This site on a Dabb family protein posed a mixed chemical problem: a binder had to cover hydrophobic side chains while accommodating both arginines and glutamates, on a surface formed by helices and strands. The binder here was a 125-residue nanobody. All structures and binding outcomes were computed, so they describe the modelled interface and were never checked by experiment.

Target sequence: MITHVVMMKLHDPADRVEAATRLRSMQGQIPELLSVEVLIDSLGRDGCFDLVLRSTHTDEHGLIGYLEHPVHQELLAWLRPRLADRAVVDAQ

Starting nanobody: EVQLVESGGGLVQPGGSLRLSCAASGFDVFDYGMAWFRQAPGKEREGVSGIIRILGRTYYADSVKGRFTISSDNAKNTVYLQMNSLRPEDTAVYYCARVKLTPSRSVSGLKPDYWGKGTLVTVSS

Numbering is sequential along each chain, with no antibody scheme applied. In the starting model, CDR1 faced the target's R80, R86 and V88, while CDR2 and CDR3 gathered around its E60, I64 and L67. Each mutant was made from the best design so far, the parent sequence.

## Mutant 1: D28->M and T102->S

The predicted effect of D28->M with T102->S on binding was negative. In CDR1, D28 had formed salt bridges with target R80 and R86, whereas T102 in CDR3 only grazed target I64. Neither new residue could be placed reliably. Losing the carboxylate seemed the likelier cause, though the pair did not separate the two effects.

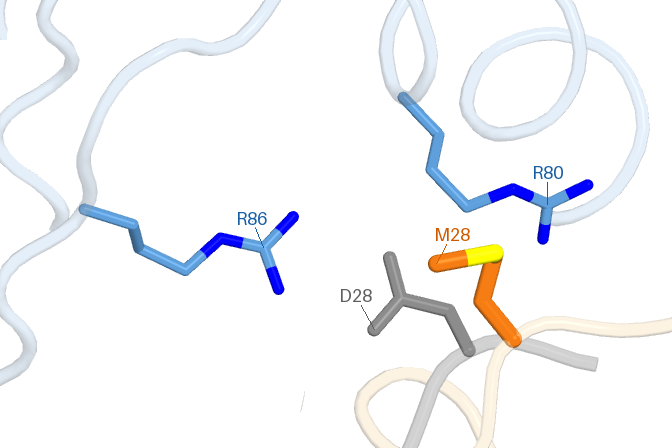
D28->M, with the old side chain in gray, the new one in orange, and target R80 and R86 in blue. Here and below, any dashes link polar atoms that lie close in one sampled model; the description keeps to bonds found in a majority of the models.

## Mutant 2: F30->L

My read on F30->L was a probable loss in predicted affinity. F30 in CDR1 had rested against the target's strand residues R86 and V88. Leucine's position was uncertain, but a flat ring may have covered the arginine and valine better than a branched chain could.

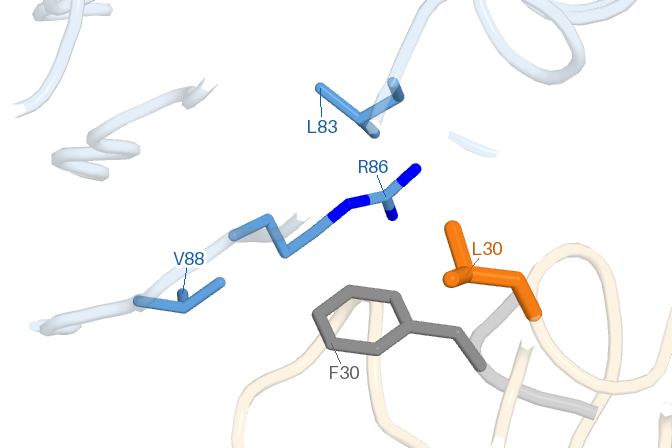
F30->L beside target L83, R86 and V88.

## Mutant 3: Y32->A and R53->L

The modelled outcome of Y32->A with R53->L for engagement of the target was a loss. Y32 in CDR1 had only brushed target Q73, and R53 in CDR2 had no consistent partner. With no dependable geometry for the mutant either, the contacts did not explain the result.

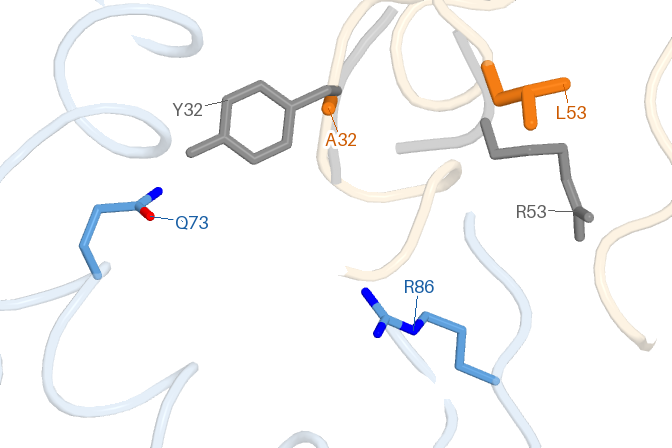
Y32->A and R53->L, shown with target Q73 and R86.

## Mutant 4: L55->M

The L55->M change was predicted to help binding. In CDR2, leucine had lain against target L63 and I64, and methionine kept only I64, so added contact was not the explanation. Its flexible, unbranched chain may simply have fitted the helix more comfortably. M55 became part of the parent sequence.

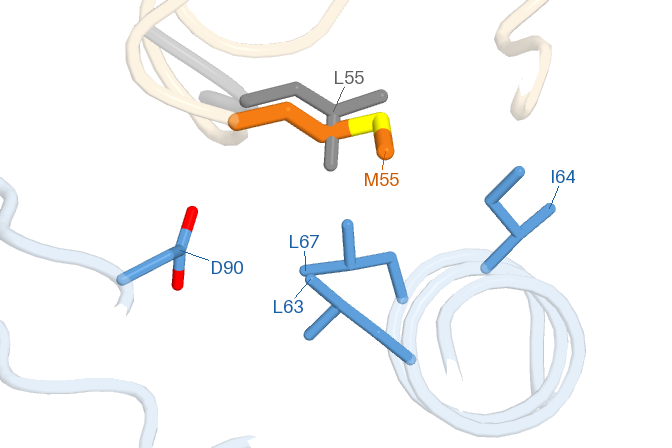
L55->M near target L63, I64, L67 and D90.

## Mutant 5: R53->P and I54->L

Introduced into the parent sequence, R53->P and I54->L produced a large loss in computed binding. In this parent, R53 lightly touched target R86 and V88, and I54 sat against target H4 and L67. Neither replacement had a well-defined position. Proline could have distorted CDR2, or leucine's different branching could have spoiled the fit.

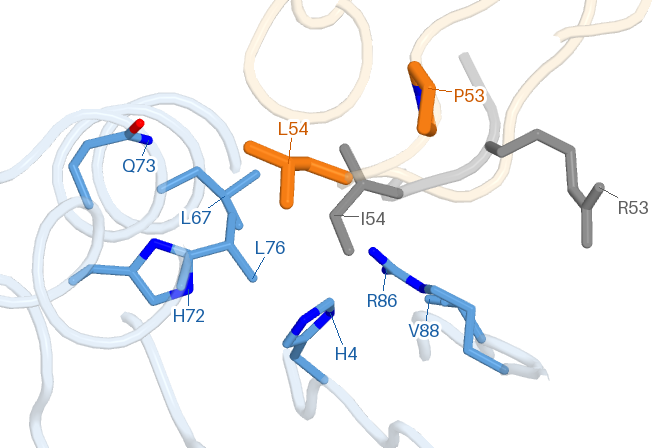
R53->P and I54->L among target residues including H4, L67, R86 and V88.

## Mutant 6: D28->E

The effect of D28->E on modelled binding was negative. Glutamate still leaned on target R80, but the salt bridges that aspartate had made to R80 and R86 were gone. Since the charge was unchanged, the extra methylene probably carried the carboxylate out of position.

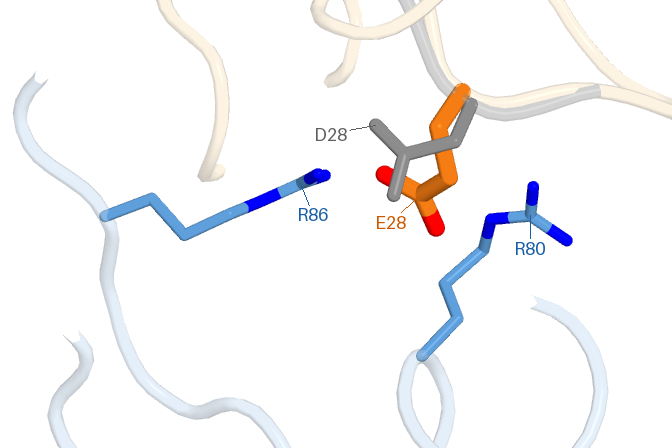
D28->E alongside target R80 and R86.

## Mutant 7: P103->V and R105->E

I read P103->V with R105->E as a probable gain in predicted affinity. In CDR3, V103 retained proline's contacts with target E60 and H61 but lost I64. R105 had formed a salt bridge with target E60, while E105 found no regular partner. Those losses did not account for a gain, and neither replacement could be credited alone. Both were carried forward with M55.

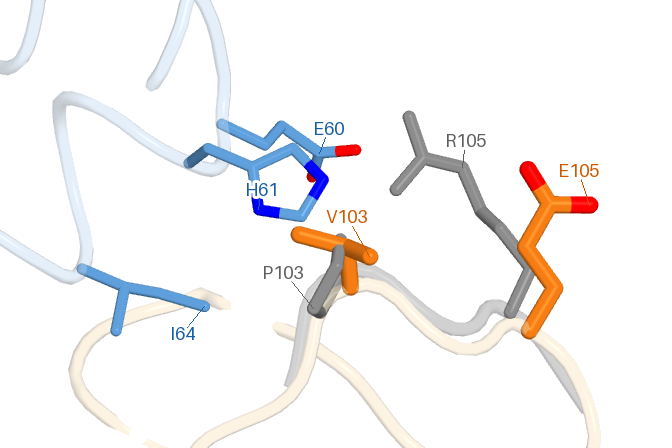
P103->V and R105->E with target E60, H61 and I64.

## Mutant 8: D31->W

For engagement of the target, the computed outcome of D31->W was a large loss. D31 in CDR1 had paired with target R80 and R86 while touching L76. The model could not settle where tryptophan went. It removed a negative charge and added considerable bulk, either of which could have disrupted this basic patch.

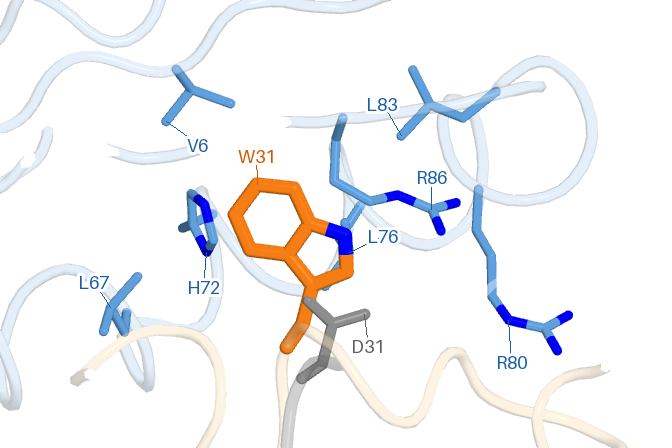
D31->W amid target residues including L76, R80 and R86.

## Mutant 9: L101->I

The L101->I change badly hurt predicted binding. L101 in CDR3 had nestled against target I64 and L67, about one helical turn apart, and isoleucine gave no trustworthy arrangement. The two side chains share size and hydrophobic character, so shape was the likely issue: isoleucine branches closer to the backbone.

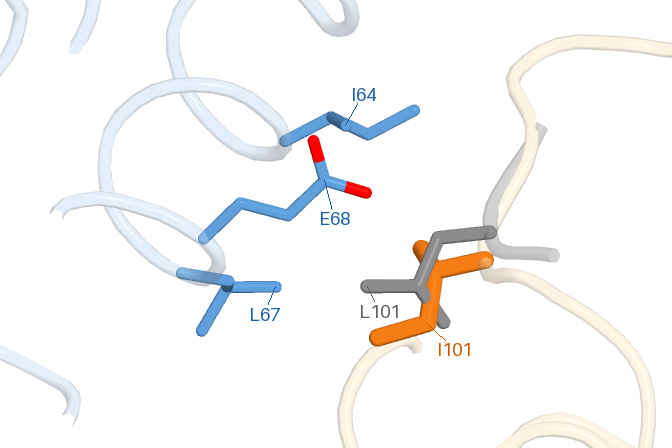
L101->I next to target I64, L67 and E68.

## Mutant 10: D31->F and L101->I

Placed in the parent sequence, D31->F and L101->I produced a large loss in modelled binding. The new contacts were unresolved, but phenylalanine could not replace D31's salt bridges to target R80 and R86. Isoleucine, replacing the leucine on target I64 and L67, had already been costly alone, which left phenylalanine's share unknown.

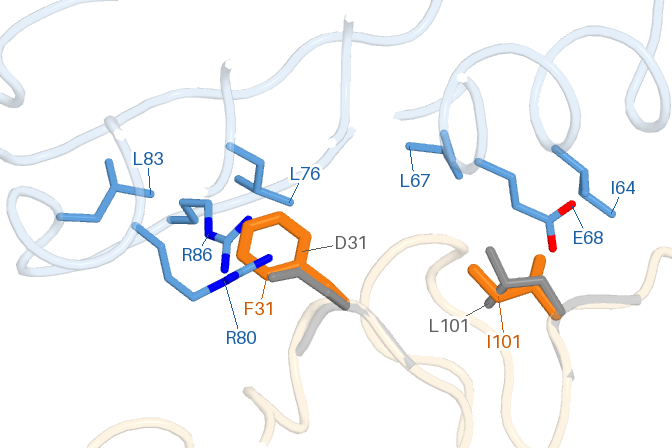
D31->F and L101->I laid onto the earlier design's pose, with target residues including I64, L67, R80 and R86.

## Mutant 11: F30->V

The computed effect of F30->V on binding was strongly negative. Valine could not be located with confidence, and it was probably too short to span target R86 and V88 as the ring had. Together with the leucine result, this suggested that hydrophobicity alone was insufficient here.

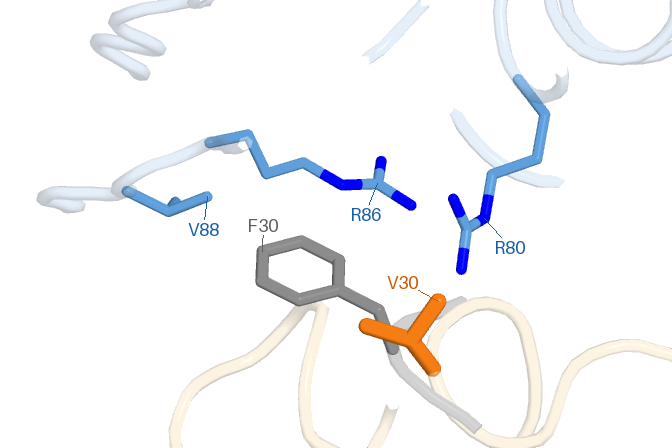
F30->V near target R80, R86 and V88.

## Mutant 12: R57->K

My reading of R57->K was a probable large gain in predicted affinity. Lysine preserved this CDR2 position's salt bridge to target E60. Elsewhere, binder M55 gained contact with E60, and binder E105 came close to that same glutamate, normally an unfavorable pairing. Lysine's smaller charged group may have let the loops settle more snugly around the helix. K57 joined the parent sequence.

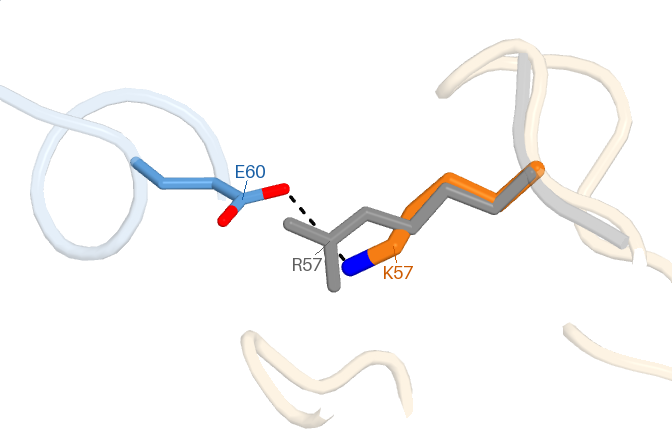
R57->K with target E60.

## Mutant 13: D31->W and L101->Y

The predicted outcome of D31->W with L101->Y for target engagement was a large loss. The pair replaced both an aspartate bridging target R80 and R86 and the leucine on target I64 and L67, and neither aromatic residue took a clear position. Tryptophan had been damaging alone, so little could be concluded about tyrosine.

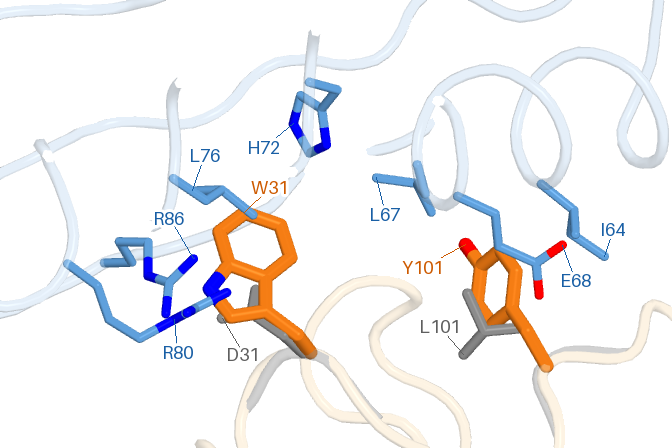
D31->W and L101->Y overlaid on the earlier design's pose, with target residues including I64, L67, R80 and R86.

## Mutant 14: Y32->T and V103->R

Making Y32->T and V103->R together severely hurt computed binding. Y32 had skimmed target Q73, while V103 lay against target E60 and H61. Arginine near a glutamate might look attractive, but no reliable structure emerged to support a salt bridge. Its bulk or the loss of the tyrosine could have been responsible.

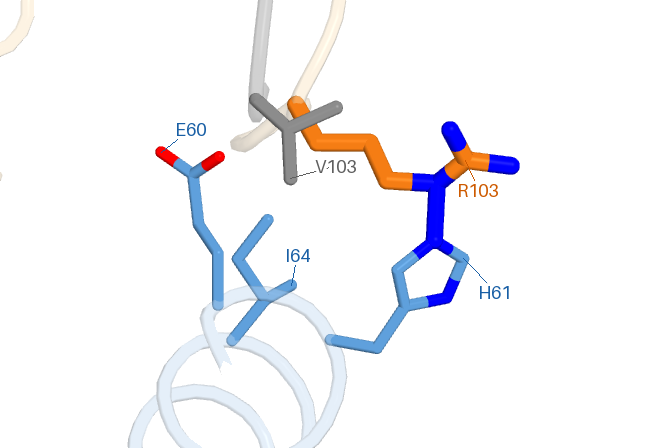
V103->R beside target E60, H61 and I64.

## Mutant 15: D28->K

Introduced into the parent sequence, D28->K produced a large loss in predicted binding. Lysine's placement was uncertain, but it put a positive charge where aspartate had paired with target R80 and R86. Attraction had presumably become repulsion, consistent with a heavier penalty than glutamate incurred in an earlier parent.

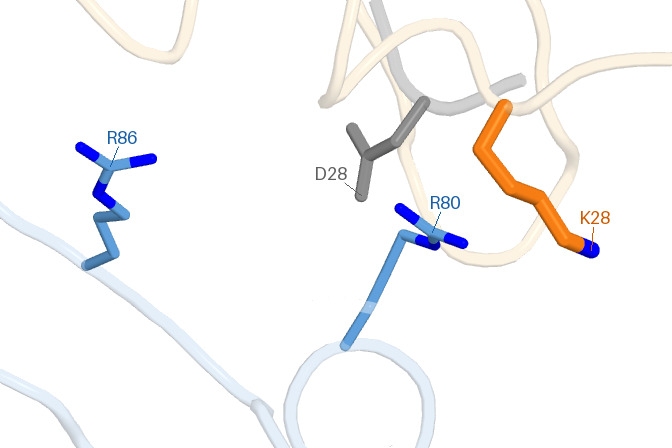
D28->K with target R80 and R86.

## Mutant 16: T102->G

The effect of T102->G on computed binding was strongly negative. Threonine had made only glancing contact with target E60 and I64. Glycine kept the light touch on I64, but binder M55 lost its contact with E60. A more flexible CDR3 may have unsettled the neighboring packing, which would explain why a marginal contact residue mattered so much.

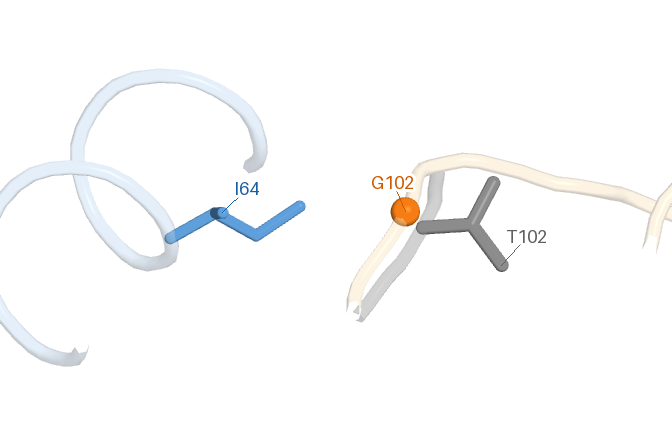
T102->G near target I64.

## Mutant 17: F30->Y

My read on F30->Y was a probable large loss in modelled affinity. Tyrosine retained the ring that had covered target R86 and V88, yet it could not be positioned convincingly. Its hydroxyl may have lacked room or a hydrogen-bonding partner. The parent sequence stayed as it was.

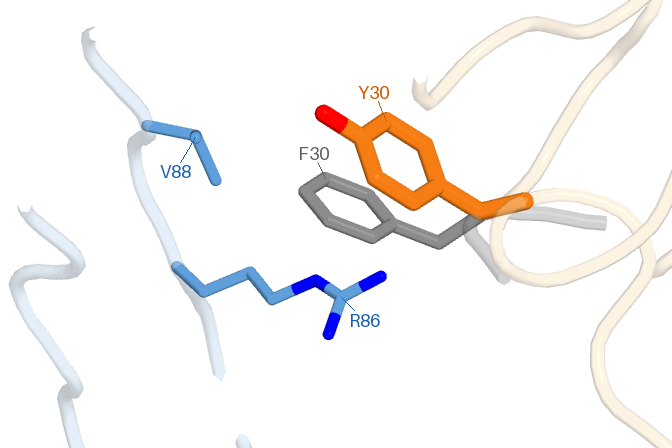
F30->Y alongside target R86 and V88.

## What the predictions favored

The best design was mutant 12, carrying L55->M, R57->K, P103->V and R105->E. Its predicted binding was far better than the starting design's, although confidence in its interface was only moderate.

Final sequence: EVQLVESGGGLVQPGGSLRLSCAASGFDVFDYGMAWFRQAPGKEREGVSGIIRIMGKTYYADSVKGRFTISSDNAKNTVYLQMNSLRPEDTAVYYCARVKLTVSESVSGLKPDYWGKGTLVTVSS

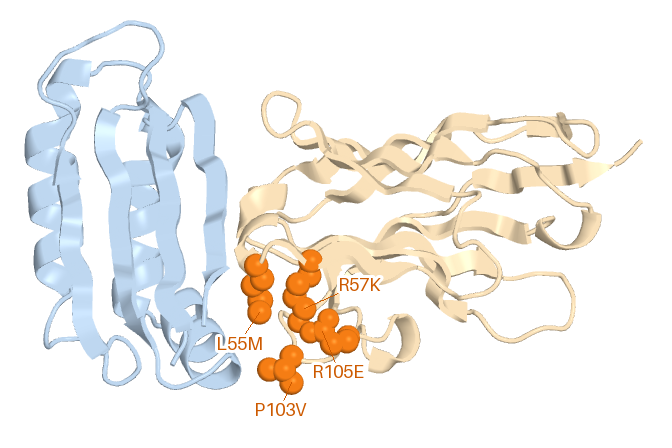
The whole final complex, with the target in pale blue, the binder in pale orange, and side chains that differ from the start as orange spheres.

Opposite target R80 and R86, the predictions favored short acidic side chains, the binder's D28 and D31, with F30 laying an unsubstituted ring across target R86 and V88. The hydrophobic surface around target I64 and L67 was best served by binder I54, a flexible M55 and L101, with threonine retained at 102. At target E60, lysine was preferred to arginine at binder position 57. Binder V103 and E105 were supported only as a pair, and E105's closeness to target E60 was no reason to seek out like charges.

The things to avoid in the binder were lengthening or reversing the acid at 28, tryptophan at 31, smaller aliphatic residues or tyrosine at 30, isoleucine at 101 and glycine at 102. In these models, the target wanted acids at its arginines, a lysine at E60 and closely fitted hydrophobic side chains between them, with length and branching mattering even among chemically similar residues.